Antibody substitutions against a HicB family protein

The target is a HicB family protein from Cloacibacillus, possibly a single domain of it: MTPVENFEYPMVVYEDVENGERVWRGNFPGLHGCWLEAASKEEVLRLAPSVLWEYASACFETGWTPPHAPPVRWLEESGAGEVCVVRAKKPL

The starting antibody Fv, with its heavy (HC) and light (LC) chains each numbered sequentially: VH: EVQLVESGGGLVQPGGSLRLSCAASGFDFSDYFMHWVRQAPGKGLEWVGWIDPYNGITNYADSVKGRFTISADTSKNTAYLQMNSLRAEDTAVYYCARGKSNSGVQFVLMPGLDYWGQGTLVTVSS VL: DIQMTQSPSSLSASVGDRVTITCRASQDIYSLLAWYQQKPGKAPKLLIYSAKRLQSGVPSRFSGSGSGTDFTLTISSLQPEDFATYYCQQGLRAPGTFGQGTKVEIK

In silico complex, binder last:
Amino acid sequence: MTPVENFEYPMVVYEDVENGERVWRGNFPGLHGCWLEAASKEEVLRLAPSVLWEYASACFETGWTPPHAPPVRWLEESGAGEVCVVRAKKPL
Amino acid sequence: EVQLVESGGGLVQPGGSLRLSCAASGFDFSDYFMHWVRQAPGKGLEWVGWIDPYNGITNYADSVKGRFTISADTSKNTAYLQMNSLRAEDTAVYYCARGKSNSGVQFVLMPGLDYWGQGTLVTVSS
Amino acid sequence: DIQMTQSPSSLSASVGDRVTITCRASQDIYSLLAWYQQKPGKAPKLLIYSAKRLQSGVPSRFSGSGSGTDFTLTISSLQPEDFATYYCQQGLRAPGTFGQGTKVEIK
Repeated sequence: MTPVENFEYPMVVYEDVENGERVWRGNFPGLHGCWLEAASKEEVLRLAPSVLWEYASACFETGWTPPHAPPVRWLEESGAGEVCVVRAKKPL
Repeated sequence: EVQLVESGGGLVQPGGSLRLSCAASGFDFSDYFMHWVRQAPGKGLEWVGWIDPYNGITNYADSVKGRFTISADTSKNTAYLQMNSLRAEDTAVYYCARGKSNSGVQFVLMPGLDYWGQGTLVTVSS
Repeated sequence: DIQMTQSPSSLSASVGDRVTITCRASQDIYSLLAWYQQKPGKAPKLLIYSAKRLQSGVPSRFSGSGSGTDFTLTISSLQPEDFATYYCQQGLRAPGTFGQGTKVEIK
């Protein structure tokens, strides 16, 4: 059992526009390069555990310690989007 | 103008080592995942691995894990592929490629590799 | 690993024809699919990212469609410069696997 299975991190979920097209995005503040996009919010929420798993696995294999997440209340007050705490889950 | 230039390819015997370089310019090197992709002669594309130059995090294909090491030097805007314990099946053109990002933020998920170098040939032969 | 299967392996078509290439993933990859064009002796070039989005500088005759497991690259009116091999790639997770390629030959 790897330490990745206990890894949790807040994600900011928001709607955005790319090339005139609406998309949904999730960003893990403090985890450089860890974010995702999908056609719907539901898809972002469904993908997020696997994305976090991939990122966390790479961190632990490389020996890089992820920084502590900003407090959830702080993220909520930023107005950047809805905040969801995500637990890393190994993809099937 | 985004440019990626690979170098360091050549002929090596089985069990040998080579180090490939990918010199990057025209973008903020720390903001993009850098990938290595290889193509055996007459064959398709095979993903090798990636690095986030910002923090040094890497990921590898199982076929190269433990033998290949990806690294980056942000002061030189250069990614490296150290290849050890080379085998005949490692013979390929090796490309470096930049992962597409949103506003300079990289994706762990890969929507696409938007710029590629010209490739450098590695031949592993007795 | 997620397997990517392209169809057909090769095709021949005339200038002006509509060409369709398909790519099937062994599991749901949502819209995390890229298409590349590669000409002999050259590096691949990104055409389509996120299944449907046209990369900057790519002619509008190229389009992508699909989600989930089944994806299509379409060239609406084939041009002489479109002679190449085309690859799909899934971006859901490592290893970022490619399809085996589809060679397009101009009659």

Every structure and binding change here is a computer prediction for the variant in question, not a measurement.

In round 1, is complex formation with the target favoured or disfavoured by HC F107K? Neither, according to the prediction. HC Phe107, in CDR-H3, lies against the target's Trp35 and Glu37. Lysine keeps the tryptophan contact but loses the glutamate, forming no salt bridge despite the opposite charge. The aromatic ring therefore seems dispensable. The starting design remains the current lead.

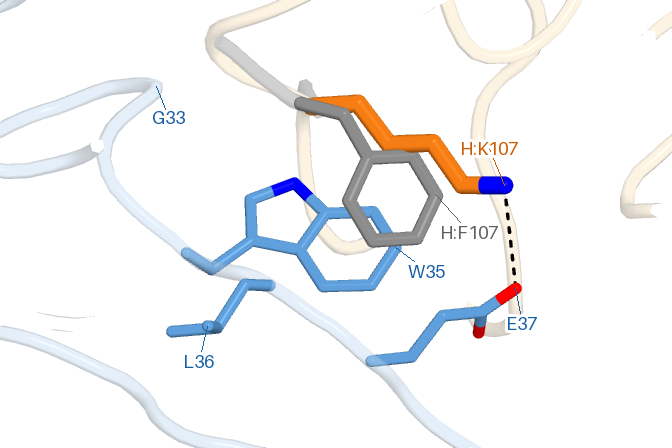
HC F107K beside target Gly33, Trp35, Leu36 and Glu37, with the old side chain in gray, the new one in orange and target residues in blue. Only one of the repeated predictions is pictured each time, with dashes for its possible hydrogen bonds; the description keeps to bonds found in a majority of the models.

How does round 2's HC N55D/LC Y30T variant stack up against the current lead on binding? It is predicted to fall behind. In the lead, HC Asn55 in CDR-H2 touches target Trp64, while LC Tyr30 in CDR-L1 covers the target helix at Glu43, Arg46 and Leu47. The variant cannot be placed reliably, so its contacts are unknown. A charge beside the tryptophan or the loss of the broad ring could be responsible, and neither substitution is kept.

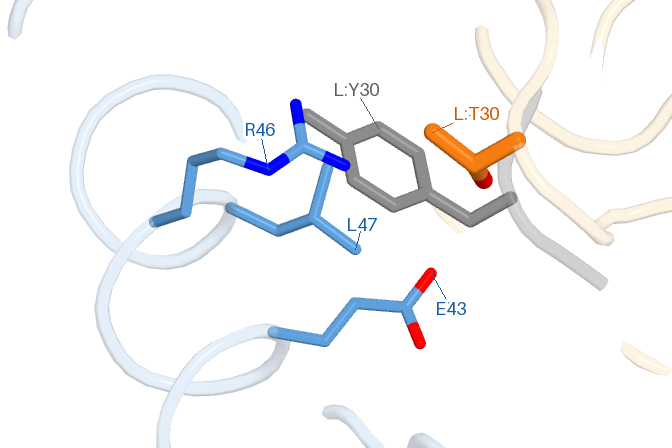
LC Y30T with target Glu43, Arg46 and Leu47.

With HC W50V/F107I in round 3, is binding tightened or loosened? Loosened, by the look of the model. HC Trp50 in CDR-H2 normally meets target Ala58, and HC Phe107 meets target Trp35 and Glu37. No dependable arrangement emerges for the two smaller, branched replacements. Since HC position 107 tolerated lysine, the missing tryptophan is a reasonable suspect, but isoleucine may also fit badly. Both are dropped.

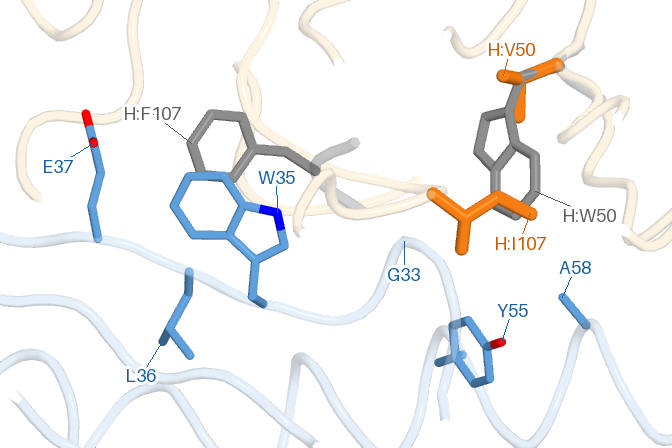
HC W50V/F107I laid onto the earlier design's pose, with target Gly33, Trp35, Leu36, Glu37, Tyr55 and Ala58.

Does HC F107P, in round 4, favour or disfavour the complex? It is predicted to favour it. Like lysine, proline keeps the contact with target Trp35 and gives up Glu37. Unlike lysine, it restricts the backbone, which may hold CDR-H3 in a useful shape. Elsewhere, LC Arg93 leaves target Glu54, and the backbone of LC Ala94 makes a hydrogen bond to that glutamate. This variant becomes the current lead.

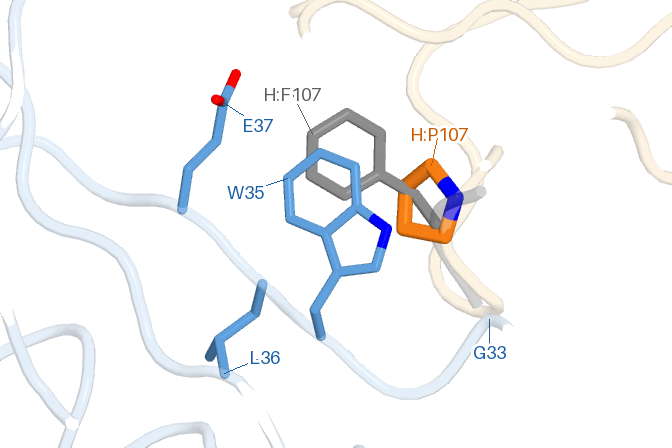
HC F107P with target Gly33, Trp35, Leu36 and Glu37.

Where does HC F33Y stand against the current lead in round 5? Behind it on predicted binding. Either ring at this CDR-H1 position rests on target Gly33, and the variant even adds contacts from LC Tyr30 to target Glu43 and from LC Arg93 to target Glu54. The contacts do not explain the decline, though the added hydroxyl finds no hydrogen-bond partner on the target. Phenylalanine stays.

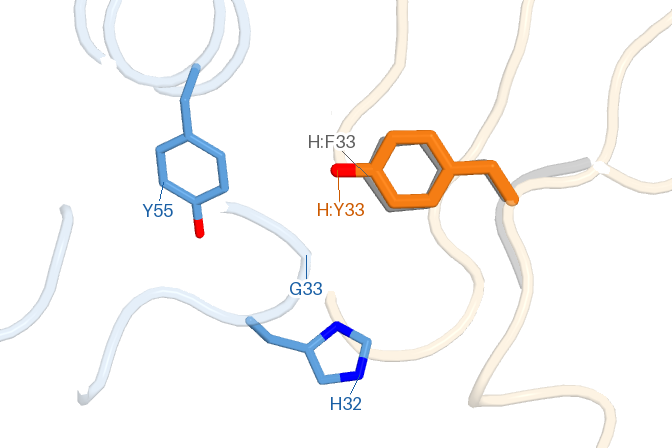
HC F33Y with target His32, Gly33 and Tyr55.

Does LC L92V tighten or loosen binding in round 6? Seemingly neither, as modelled. Leucine and valine at this CDR-L3 position both only graze target Leu47, so shortening the side chain probably gives up little. HC Leu109 gains a contact with target Leu36 without any clear benefit, and the lead is unchanged.

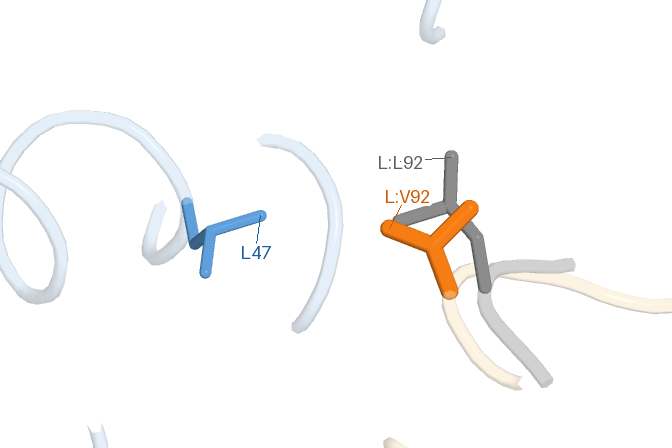
LC L92V with target Leu47.

In round 7, is complex formation favoured or disfavoured by HC N55F/LC Y30F? It is predicted to be about the same. HC Phe55 keeps the asparagine's contact with target Trp64 and adds His32. LC Phe30 still meets target Leu47 but loses Arg46, and LC Arg93 loses a hydrogen bond to the backbone of target Pro91. Gains and losses may cancel, or each may be minor. The pair is not carried forward.

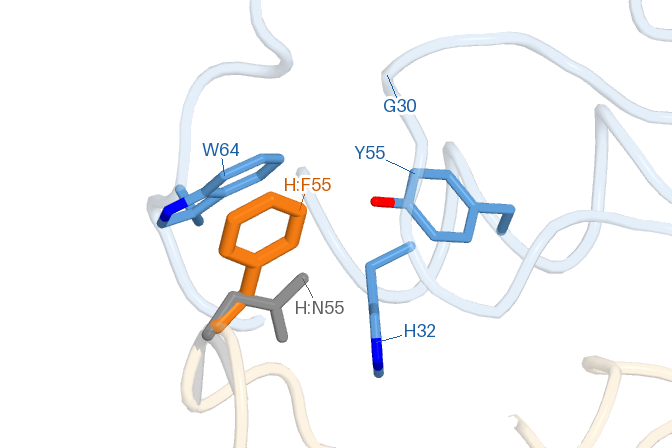
HC N55F with target Gly30, His32, Tyr55 and Trp64.

How does round 8's HC I57F/P107F variant compare with the current lead? Its predicted binding is far behind. HC Ile57 in CDR-H2 nestles among target Tyr55, Ala58, Cys59 and Trp64, and HC Pro107 rests on target Trp35. The variant yields no trustworthy placement. Undoing the proline presumably costs something, and phenylalanine may be too bulky for the isoleucine's niche. Neither is adopted.

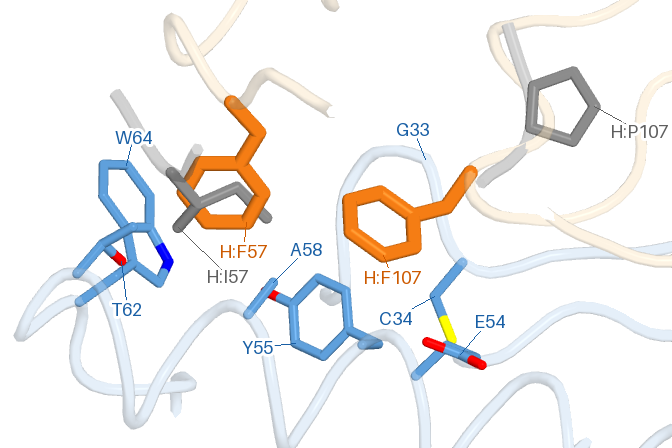
HC I57F/P107F with target Gly33, Cys34, Glu54, Tyr55, Ala58, Thr62 and Trp64.

With HC V108L/LC R93F in round 9, is binding tightened or loosened? Tightened, the prediction suggests. HC Val108 in CDR-H3 touches target Glu54 and makes a backbone-to-backbone hydrogen bond with target Gly33. Leucine keeps both, reaches target Val51 and Tyr55, and adds backbone pairing with target Trp35. In CDR-L3, LC Phe93 gives up the arginine's hydrogen bonds to the backbone of target Pro91 and Leu92, lying instead against target Ser50, Glu54 and Pro91.

HC Leu109 also gains target Leu36, while HC Trp50 loses target Ala58. Fuller nonpolar coverage of the target helix plausibly explains the gain, though the credit cannot be divided. Both substitutions enter the current lead.

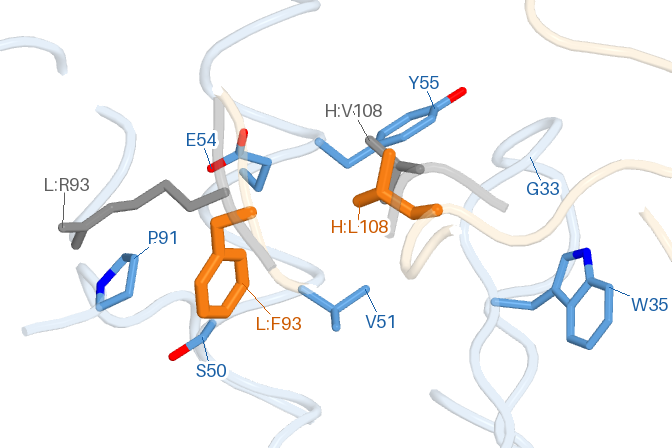
HC V108L/LC R93F with target Gly33, Trp35, Ser50, Val51, Glu54, Tyr55 and Pro91.

Is the complex favoured or disfavoured by round 10's HC Y54S/V105L? Strongly disfavoured, in the prediction. HC Tyr54 in CDR-H2 and HC Val105 in CDR-H3 both press against target His32, and the valine's backbone hydrogen-bonds to target Trp35. The variant's position on the target is too uncertain to read. Serine may uncover the histidine, or leucine may crowd it and disturb the backbone bond. The lead keeps both original residues.

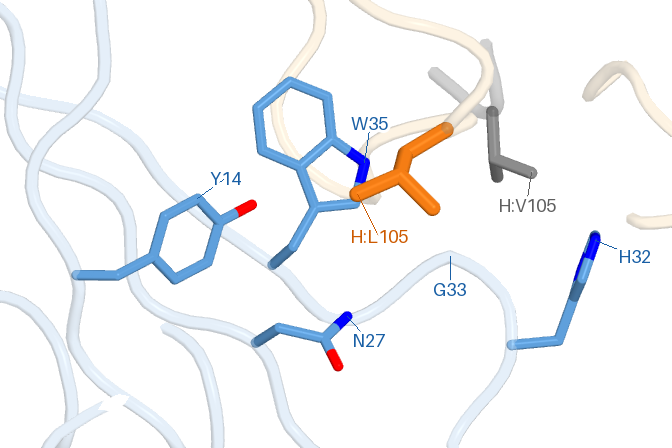
HC V105L with target Tyr14, Asn27, His32, Gly33 and Trp35.

How does HC D52L measure up to the current lead in round 11? Far ahead on predicted binding. HC Asp52 in CDR-H2 hydrogen-bonds to target His32. Leucine makes nonpolar contact with the histidine instead, and HC Asp31 takes up the hydrogen bonding. HC Trp50 regains target Ala58, while LC Phe93 loses target Glu54. A likely reading is that leucine avoids the cost of partly burying a charge, while the histidine still has a polar partner. This is the new lead.

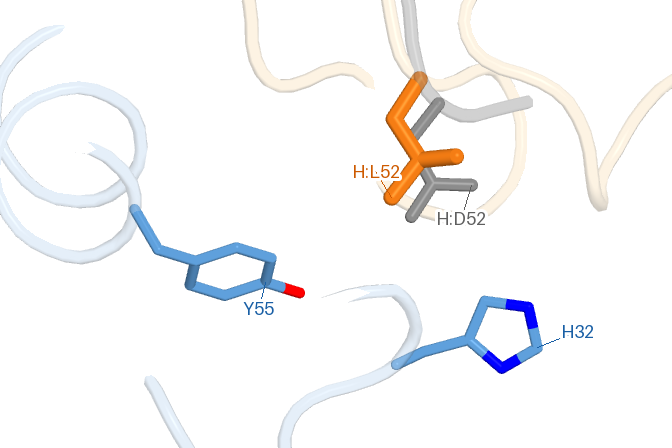
HC D52L with target His32 and Tyr55.

Does LC Y30G tighten or loosen binding in round 12? The model points to loosening. LC Tyr30 covers target Glu43, Arg46 and Leu47 and hydrogen-bonds to the arginine, whereas glycine scarcely reaches them. The backbone of LC Ser31 gains a hydrogen bond to target Glu43, but HC Val105 and HC Leu108 lose their backbone bonds to target Trp35, and HC Leu108 slips off target Val51. The ring may thus help seat the whole Fv, and it is retained.

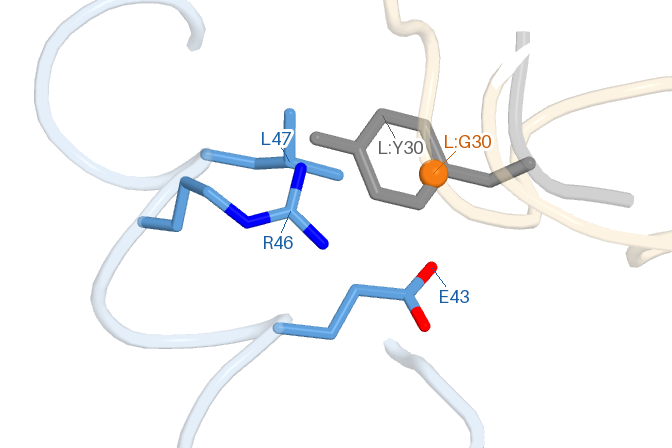
LC Y30G with target Glu43, Arg46 and Leu47.

In round 13, is complex formation favoured or disfavoured by HC P107E? It is predicted to be heavily disfavoured. Glutamate loses the proline's contact with target Trp35 and brings a negative charge close to target Glu37. HC Val105 picks up contact with that tryptophan, while HC Trp50 loses target Ala58. Charge repulsion probably adds to the loss of the proline's rigidity, since lysine here did no harm relative to phenylalanine. Proline stays.

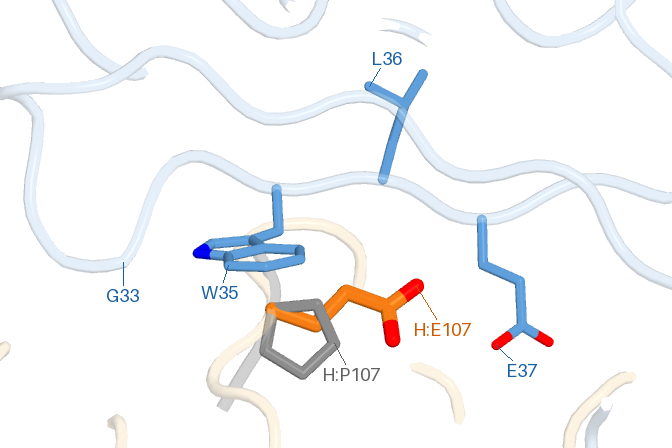
HC P107E with target Gly33, Trp35, Leu36 and Glu37.

How does round 14's HC I57V variant stack up against the current lead? Far behind, as computed. HC Ile57 now contacts target Tyr55, Ala58 and Cys59. Valine keeps the last two and touches target Trp64, but no longer reaches the tyrosine. So large a cost for one carbon suggests a closely fitted niche, in keeping with the decline of the phenylalanine-bearing pair in round 8. Isoleucine is kept.

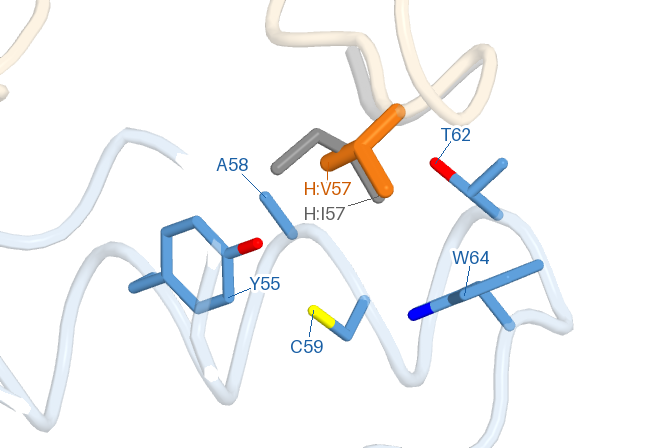
HC I57V with target Tyr55, Ala58, Cys59, Thr62 and Trp64.

With HC S103N/M110N in round 15, is binding tightened or loosened? Seemingly neither, in the prediction. Neither original CDR-H3 residue holds a lasting contact with the target. HC Asn103 merely brushes target Glu18 and Arg25, and HC Asn110 stays unengaged, which may be why so little changes. HC Trp50 loses target Ala58 without evident cost. The pair is left out.

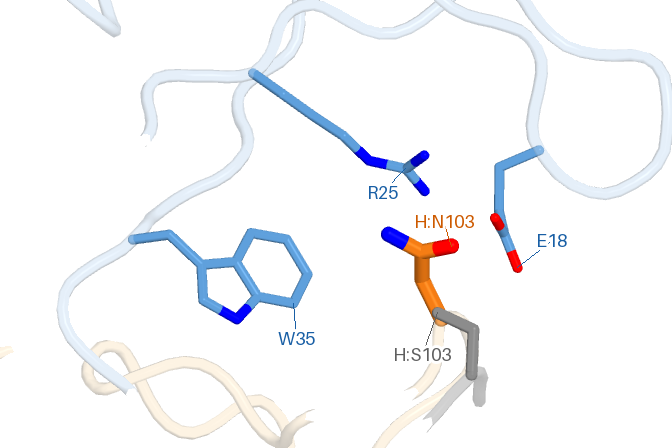
HC S103N with target Glu18, Arg25 and Trp35.

The best design overall comes from round 11 and carries HC D52L/F107P/V108L and LC R93F. It is predicted to bind far better than the start, with a confidently modelled interface.

Its sequence is: VH: EVQLVESGGGLVQPGGSLRLSCAASGFDFSDYFMHWVRQAPGKGLEWVGWILPYNGITNYADSVKGRFTISADTSKNTAYLQMNSLRAEDTAVYYCARGKSNSGVQPLLMPGLDYWGQGTLVTVSS VL: DIQMTQSPSSLSASVGDRVTITCRASQDIYSLLAWYQQKPGKAPKLLIYSAKRLQSGVPSRFSGSGSGTDFTLTISSLQPEDFATYYCQQGLFAPGTFGQGTKVEIK

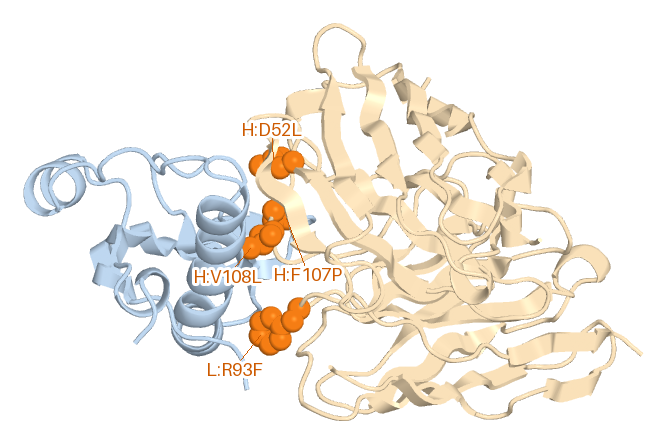
The whole final complex, with the target in pale blue, the binder in pale orange and the side chains that differ from the start as orange spheres.

What does this target want from a binder? Around target His32 and Gly33, the predictions favour nonpolar cover from leucine at HC 52 and phenylalanine at HC 33, with HC Asp31 supplying a hydrogen bond. HC Tyr54 and HC Val105 also belong to this patch, though they were only changed together. At target Trp35, the preference is for proline at HC 107, flanked by backbone hydrogen bonds from HC Val105 and HC Leu108.

Along the target helix, the predictions favour isoleucine at HC 57 against Tyr55, Ala58 and Cys59, and an aromatic ring at LC 30 over Glu43, Arg46 and Leu47. Between those patches, they favour HC Leu108 and LC Phe93 as a pair. The things to avoid are a negative charge at HC 107 near target Glu37, a hydroxyl on the ring at HC 33, shortening HC Ile57 and stripping away the side chain at LC 30. The peripheral LC 92, HC 103 and HC 110 appear tolerant, but the substitutions tried there bring no predicted gain.